A nanobody against a fish protein-tyrosine-phosphatase

The surface covered by this nanobody was made mostly of loops. It ran from the target's N-terminal segment, across the rim of the phosphatase active site, to a C-terminal tail, with short stretches of helix and strand in between. The target was a protein-tyrosine-phosphatase, or possibly one domain of it, from the bony fish group Clupeocephala. All structures here were predicted, and effects on binding were inferred from computed assessments of their interfaces, with nothing measured.

Target sequence: PVRSPEPTARLGQITDYLYIGNAKAAKDSSVIARLNISCVINATLDNSKPCLPSVDYVWVPVADSPETQLQEHFDTVADKIDKVRAQCGRVLVHCCAGVSRSATLCLAFLMKHCRMSLVEAHGLVKSRRPIIRPNAGFWKQLVEYEVKLRGTRSVMMVSSPIGLIPDLYEKDTRGLIPF

Starting nanobody sequence: DVQLVESGGGLVQAGGSLRLSCAASGFTFSTYNMYWGRQAPGKGREWVSGIRANGDKTAYASSVKGRFTISRDNAKNTLYLQMNNLKPEDTALYYCVKGLDPESDNYYFEEDLGYWGQGTQVTVSS

The two are predicted to dock like this:
Amino acid sequence: PVRSPEPTARLGQITDYLYIGNAKAAKDSSVIARLNISCVINATLDNSKPCLPSVDYVWVPVADSPETQLQEHFDTVADKIDKVRAQCGRVLVHCCAGVSRSATLCLAFLMKHCRMSLVEAHGLVKSRRPIIRPNAGFWKQLVEYEVKLRGTRSVMMVSSPIGLIPDLYEKDTRGLIPF
Amino acid sequence: DVQLVESGGGLVQAGGSLRLSCAASGFTFSTYNMYWGRQAPGKGREWVSGIRANGDKTAYASSVKGRFTISRDNAKNTLYLQMNNLKPEDTALYYCVKGLDPESDNYYFEEDLGYWGQGTQVTVSS
């Protein structure tokens, strides 16, 4: 009798070749096989994985913290996703819950290689996995990455009672919990 | 198999005190932020209080700040809520909530806070 609001979906499909998910999905060899995933990008501090020698496992050891410099990995991860796509493979990008770290890396890829604005990229990923919510530090990093790639900002960081948040969330501030 | 078992609820007169406990199992308790939530009759769930995994930071909803104290004992895998100066509007089903990510330092929308237990009833008579 679980009444938890914990996500019922373990993964979402962003494009024909790109999936986002939680650690449970990434550790499930039947899911990896069934979806023909050829590359798994693990954005957690835990490098455990199933034994699937035909799958390329990439470990990005990062915490879900505003102080984590995830932007240092944006180009490398985005380029890896695009390389796998060009080789007709499929990529699963995951973190623990599939909410913050993995979402951020997917947004960076969509901006760099799919030429999307940050607001457009967020809209796409959110439509496919409604629970995504990059932390505030990752939002700052994504905004600066958009400037680097496009010279513009489609998302602005604004003040709220819990600190800076993206303007996308401004009308929802009454429901925000500080940690 | 995450399990969160709340206890310590009951009937109490306004101005009184209760101490809620939550026994947690099925996960590494010490690595997750934990929360208390509640649901008053006819209303939606709301966040009450939170405490970081290592216990170094706490936060409270404005309606309970100064009256409620959250704490945790990581050696016993137990979360606590000390509720003082209880008011009739505190009447609700109180839930223990496990955060979504280990050692996450991310904000949450109230509806996506985490895994909720089954709850313990607190009734405050006037």

Residues were numbered sequentially along each chain, without an antibody numbering scheme. Each variant was built on the best design so far, called the working design, and compared with it. The starting nanobody could not be placed on the target with confidence, so its residues had no dependable contacts.

The first variant, G99D, put an acidic side chain at the beginning of the binder's CDR3, where the glycine had no known partner. The modelled interface deteriorated. The placement remained uncertain, so contacts could not explain the result, and the starting sequence stayed the working design.

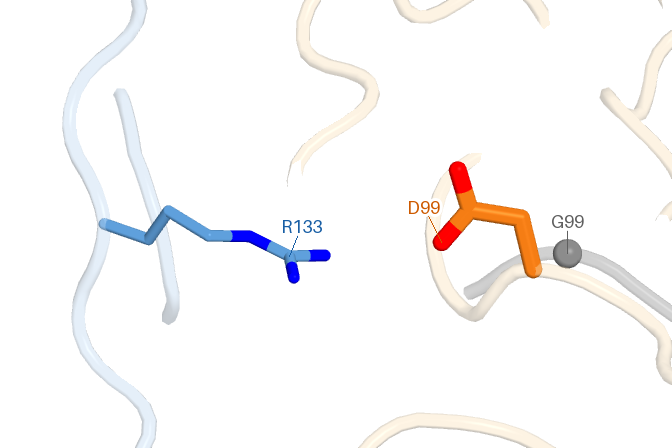
G99D is shown near target R133, with the old side chain in gray, the new one in orange and target residues in blue, as in all the close-ups. Only one of the repeated predictions is pictured each time, with dashes for its possible hydrogen bonds; only those that persist from model to model count as bonds in the text.

D112S replaced an aspartate farther along CDR3, also without an established contact, with a small neutral residue. The calculation was essentially indifferent, and the swap was not kept. Because neither version settled on the target, the comparison said little about what this position might do in a defined complex.

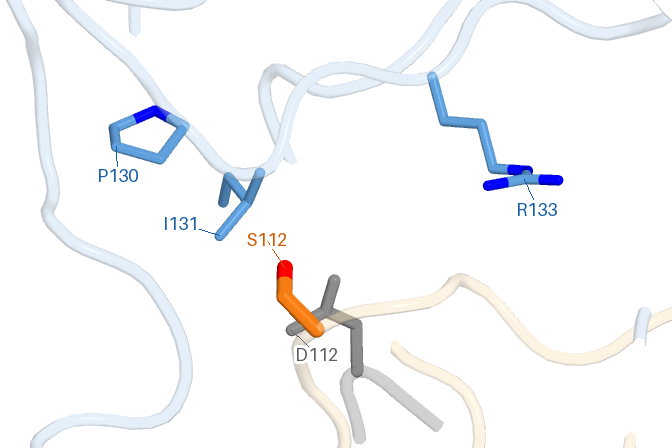
D112S is shown with target P130, I131 and R133.

D101L exchanged another CDR3 aspartate of unknown contacts for a hydrophobic side chain of similar size. This variant was a poorer predicted binder and was set aside. It too lacked a reliable orientation, which left no structural basis for an explanation.

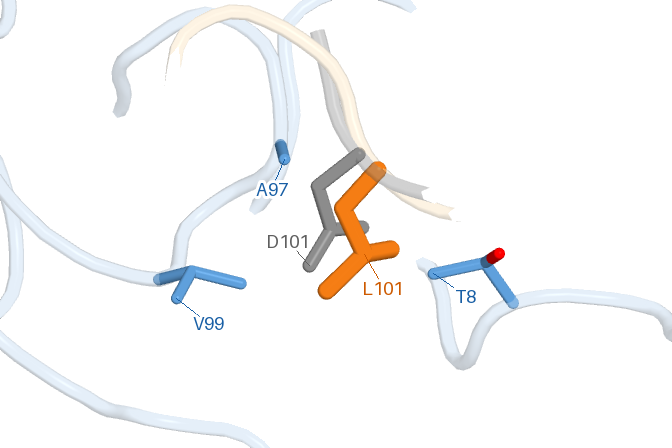
D101L is shown with target T8, A97 and V99, the old binder laid onto the new pose.

A59G/E103L/Y108H removed a methyl group in CDR2 and, in CDR3, replaced an acid with leucine and a tyrosine with histidine. None of the old residues had a trustworthy partner. The combination was disfavored by the calculation. The complex was still ill defined, and no single swap could be blamed.

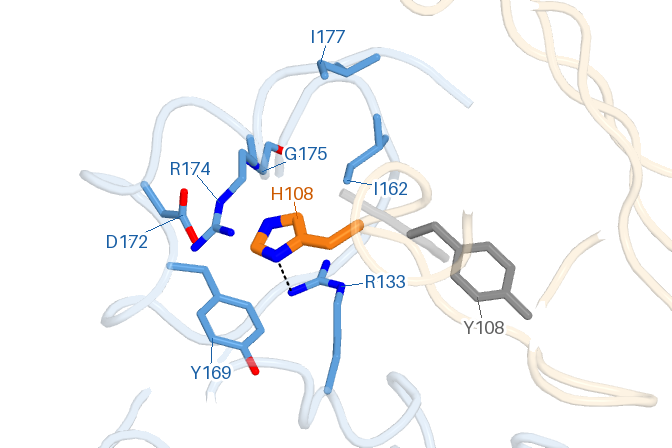
Y108H is shown among target R133, I162, Y169, D172, R174, G175 and I177.

N33H/Y35F/N106T altered two CDR1 residues and one in CDR3, again with no prior contacts to go on. The modelled interface improved greatly, and this variant became the working design. The nanobody now took up a confident pose. Its H33 and F35 both lay against F179, the target's C-terminal residue, while its T106 hydrogen-bonded to the backbone of target R133 and packed against R133 and N135.

The chemistry was plausible. Histidine and phenylalanine offer flat rings to an aromatic partner, and phenylalanine spares the interface the cost of burying a tyrosine hydroxyl. Threonine combines a hydrogen-bonding group with a small packing surface. Since the swaps arrived together, however, the gain belonged to the set.

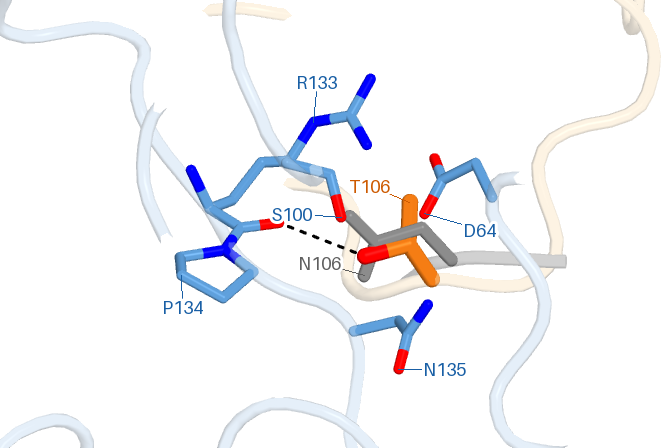
N106T is shown with target D64, S100, R133, P134 and N135.

D112G removed a CDR3 side chain that, in the new complex, rested on target I131 and formed a salt bridge with target R174. The modelled interaction got much weaker. Glycine only grazed I131, the salt bridge was gone, and the whole nanobody shifted. Binder D101 found a salt bridge with target R101, but binder D105 left target P66, among other rearrangements. The aspartate had probably helped to fix the loop's position, a role that the earlier serine swap could not have revealed without a defined pose. D112 was retained.

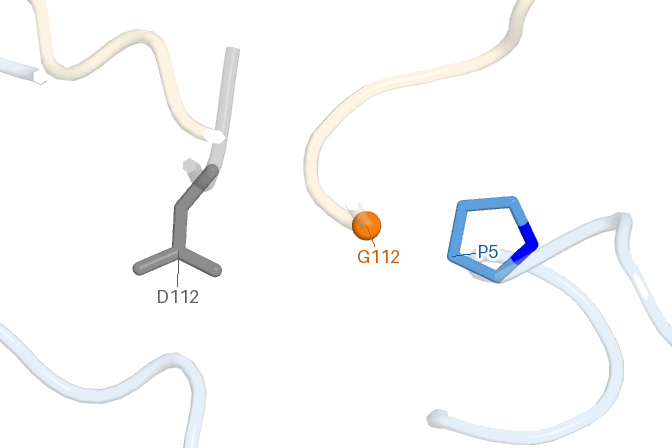
D112G is shown with target P5, the old binder laid onto the new pose.

E110I changed a CDR3 glutamate whose contact was a backbone-to-backbone hydrogen bond with target G175. The swap was expected to enhance affinity, and it was carried into the working design. Isoleucine kept that bond, added another to the backbone of target R174, and packed against G175. Elsewhere, binder T106 hydrogen-bonded to R133 while packing on it less, and binder Y115 reached target E6. Hydrogen bonds from binder R52 to target F179 and from binder S104 to target D64 were lost. A beta-branched residue favors an extended backbone, so isoleucine may have helped CDR3 pair with the target's tail while covering a glycine that offered nothing to a charge.

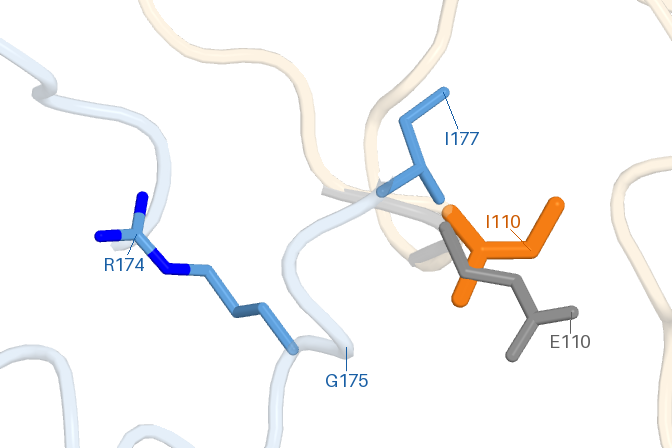
E110I is shown beside target R174, G175 and I177.

L100F enlarged a CDR3 leucine that lay against T8 in the target's N-terminal segment. The result was a far poorer predicted binder, and leucine stayed. The phenylalanine packed on target I131 instead. Binder T106 lost its hydrogen bond to R133, binder F109 came away from G175, and binder I110 lost its backbone bond to R174. The rigid ring apparently could not be accommodated without disturbing the rest of the loop.

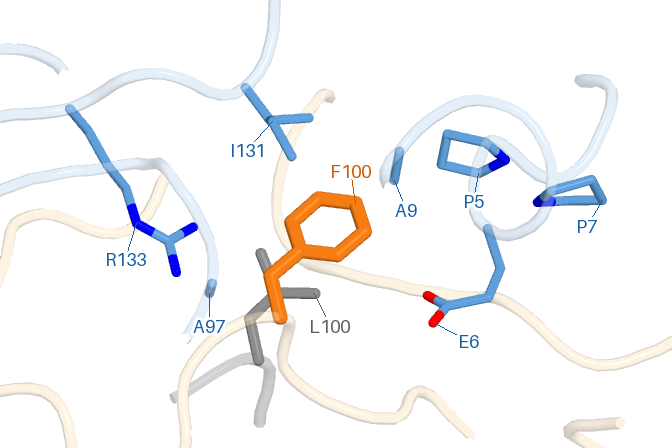
L100F is shown with target P5, E6, P7, A9, A97, I131 and R133.

A59L lengthened the CDR2 alanine that touched target F179. The calculation strongly disfavored it, and it was dropped. Leucine reached both P178 and F179 of the target, but binder Y108 no longer packed on I177, binder F109 no longer packed on R174, and the hydrogen bond from binder T106 to R133 disappeared. The extra bulk may have nudged the target's tail out of register with CDR3, so that a local gain in contact came at a larger cost nearby.

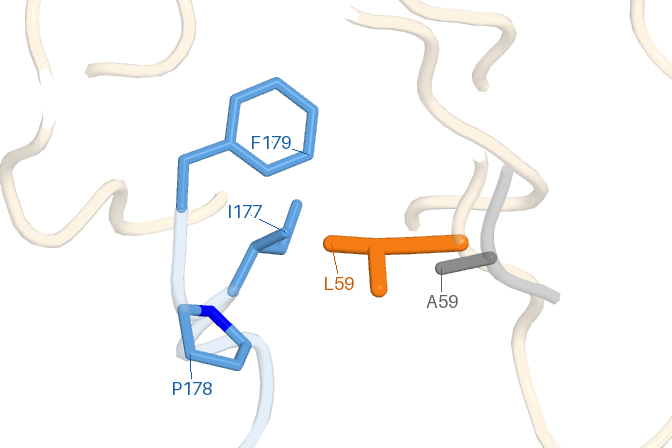
A59L is shown with target I177, P178 and F179.

Y107K replaced a deeply engaged CDR3 residue. The tyrosine sat among target N135, A136, W139, I165, P166, Y169 and L176, hydrogen-bonded to the backbone of L164, and used its own backbone to bond with R133. The modelled interface deteriorated sharply. With lysine, the nanobody could no longer be placed confidently. A flexible, charged chain was presumably a poor substitute in a largely hydrophobic pocket, where the tyrosine ring filled space and its hydroxyl had a partner. The working design kept Y107.

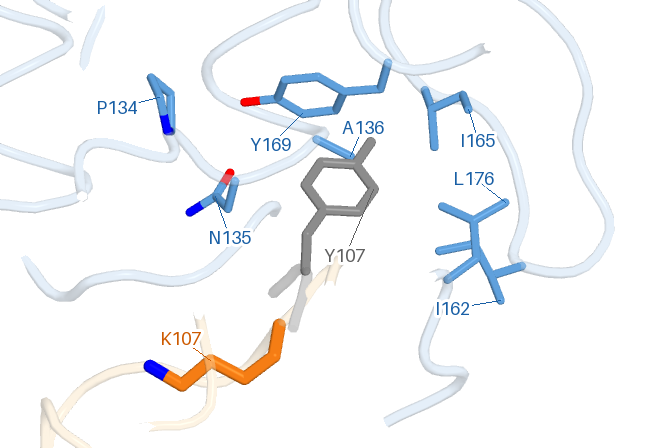
Y107K is shown with target P134, N135, A136, I162, I165, Y169 and L176.

S30N/F35Y/I110E changed a CDR1 serine with no consistent contact and reversed two earlier swaps. Binder F35 had been packing on target F179, and binder I110 had been pairing with the backbone of R174 and G175. Together these changes were expected to reduce affinity severely, and no reliable pose survived. Glutamate at 110 had been compatible with a defined complex before, so that reversal alone seemed unlikely to explain the collapse. Suspicion fell on the restored hydroxyl at 35, although S30N could not be excluded.

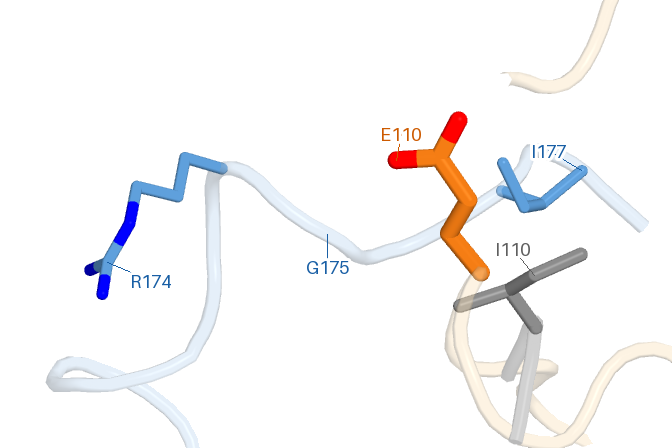
I110E is shown beside target R174, G175 and I177.

H33N/F35Y/E103D restored the original CDR1 residues in place of the two rings touching target F179, and shortened a CDR3 glutamate that had no lasting partner. The modelled interaction became far weaker. The placement was again uncertain, even with T106 and I110 still in the binder. This suggested that CDR3 needed support from the CDR1 contact with the target's tail, though E103D might also have contributed.

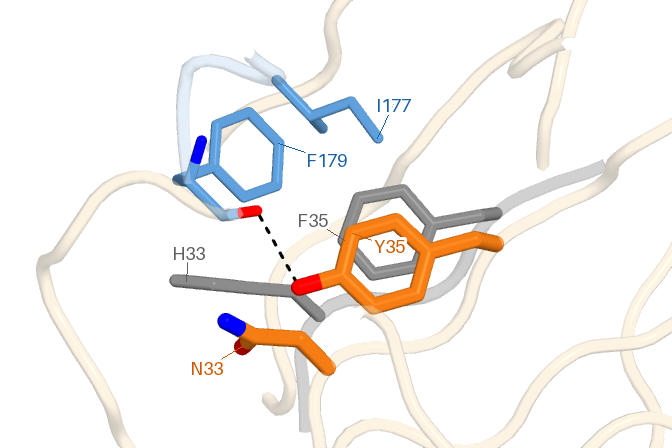
F35Y and H33N are shown with target I177 and F179.

F35Y/E103D/D105G left binder H33 in place. It changed the phenylalanine against target F179, the unengaged glutamate, and a CDR3 aspartate that packed on target P66. This variant was heavily disfavored by the calculation and gave no dependable complex. F35Y was common to this and the previous two rejected combinations, consistent with a hydroxyl being unwelcome near F179. It was never tested alone, however, and here glycine could also have loosened CDR3.

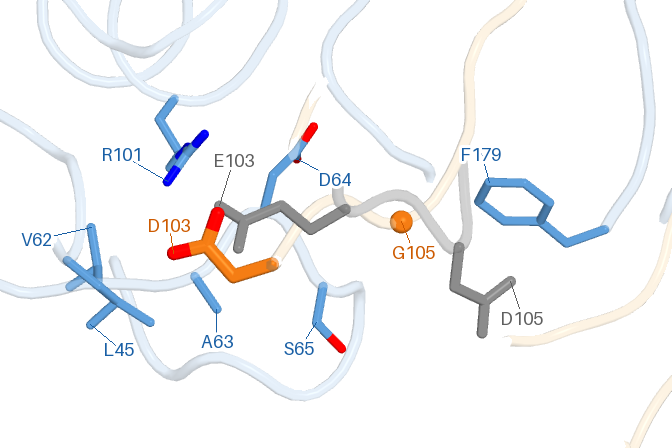
D105G and E103D are shown with target L45, V62, A63, D64, S65, R101 and F179.

D105E kept the charge of the binder aspartate lying on target P66 but extended it by one methylene group. The variant was a poorer predicted binder and was not adopted. Glutamate still touched P66, but its carboxylate now came close to target E67. Binder I110 and E111 both lost backbone bonds to R174, and binder T106 lost its hydrogen bond to R133, although the R52 and S104 bonds returned. Repulsion between like charges may have displaced the loop.

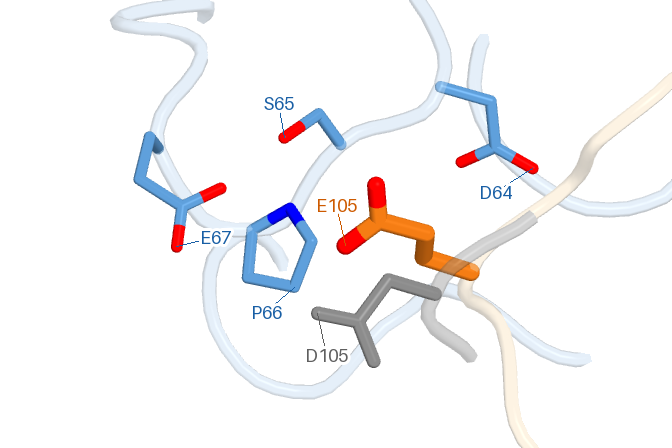
D105E is shown with target D64, S65, P66 and E67.

T106G stripped the side chain from the binder threonine that hydrogen-bonded to target R133 and packed on N135. The modelled interface deteriorated greatly, to the point that the pose was no longer credible. This single swap showed that the working design depended on threonine here. Besides losing its contacts, glycine probably made the backbone more mobile just before the pocket-filling Y107. T106 stayed.

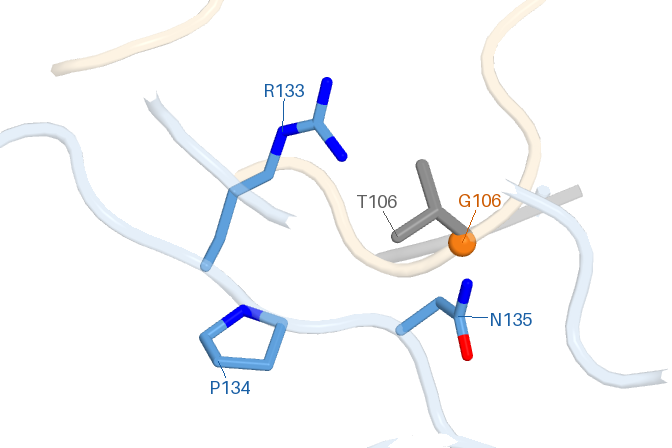
T106G is shown with target R133, P134 and N135.

G114N added a side chain near the end of CDR3, where the glycine only brushed target P7. The swap was expected to reduce affinity substantially, and the nanobody lost its defined placement. So faint a contact did not account for so large an effect. Glycine may have permitted a close approach or a particular backbone shape, and it was retained.

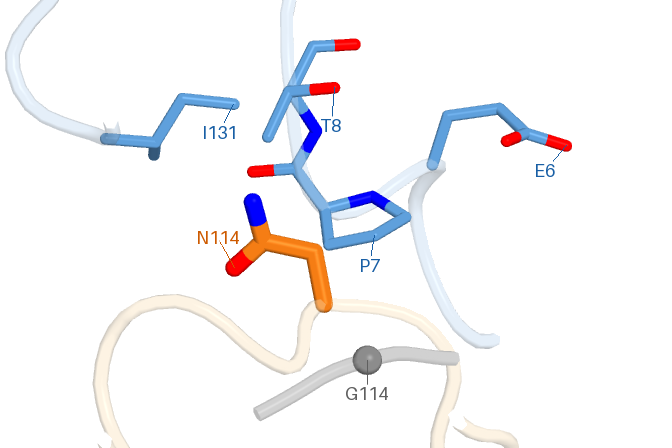
G114N is shown with target E6, P7, T8 and I131, the variant laid onto the earlier design's pose.

L100I/D101N/Y107V changed three CDR3 residues: the leucine on target T8, an aspartate uncomfortably near target D64, and the tyrosine in the hydrophobic pocket. The modelled interaction got much weaker, and no confident complex emerged. Valine was too short to fill the pocket and had no hydroxyl, which made it a likely cause given the lysine result. The other swaps were not isolated, so any benefit from relieving the repulsion with D64 remained unknown.

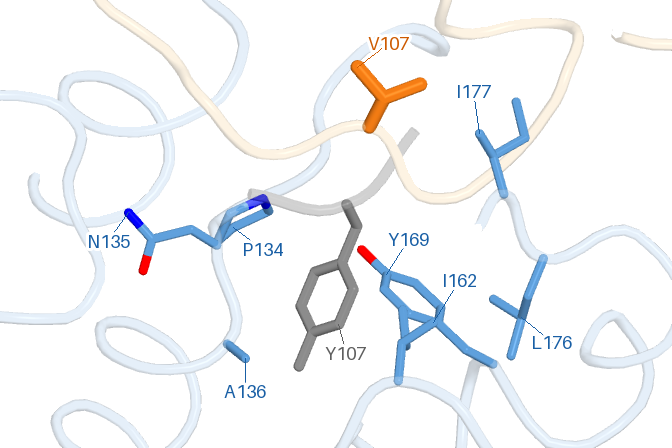
Y107V is shown with target P134, N135, A136, I162, Y169, L176 and I177.

The best design overall therefore carried N33H/Y35F/N106T/E110I. It had a confidently modelled interface and was a far better predicted binder than the starting nanobody.

Final nanobody sequence: DVQLVESGGGLVQAGGSLRLSCAASGFTFSTYHMFWGRQAPGKGREWVSGIRANGDKTAYASSVKGRFTISRDNAKNTLYLQMNNLKPEDTALYYCVKGLDPESDTYYFIEDLGYWGQGTQVTVSS

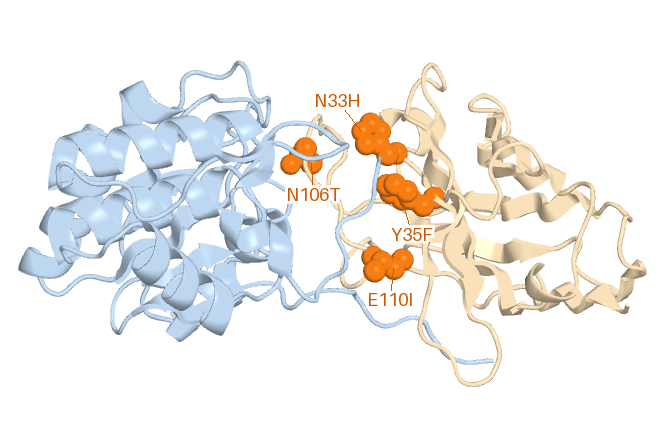
The whole final complex is shown with the target in pale blue, the binder in pale orange and the side chains that differ from the start as orange spheres.

The predictions favored a binder whose CDR3 both filled a pocket and paired with the target's tail. Tyrosine at binder position 107 suited the pocket lined by target W139, I165, P166, Y169 and L176, with threonine at 106 beside R133 and N135. Binder residues 108 to 111 ran along target R174 to I177, with aromatic packing at 108 and 109 and isoleucine preferred over glutamate at 110, while aspartate at 112 met the charge of R174. Around target F179, the favored arrangement was histidine at binder 33, phenylalanine at 35 and a small residue at 59, though the separate contributions of the two rings were unresolved.

The calculations argued against extra bulk at binder 59 or 100, a longer acid at 105 near target E67, glycine at 106 or 112, lysine at 107, asparagine at 114 and, less certainly, tyrosine at 35. Larger side chains that made new contacts of their own were disfavored when CDR3 also lost part of its hold on target R133 and the tail.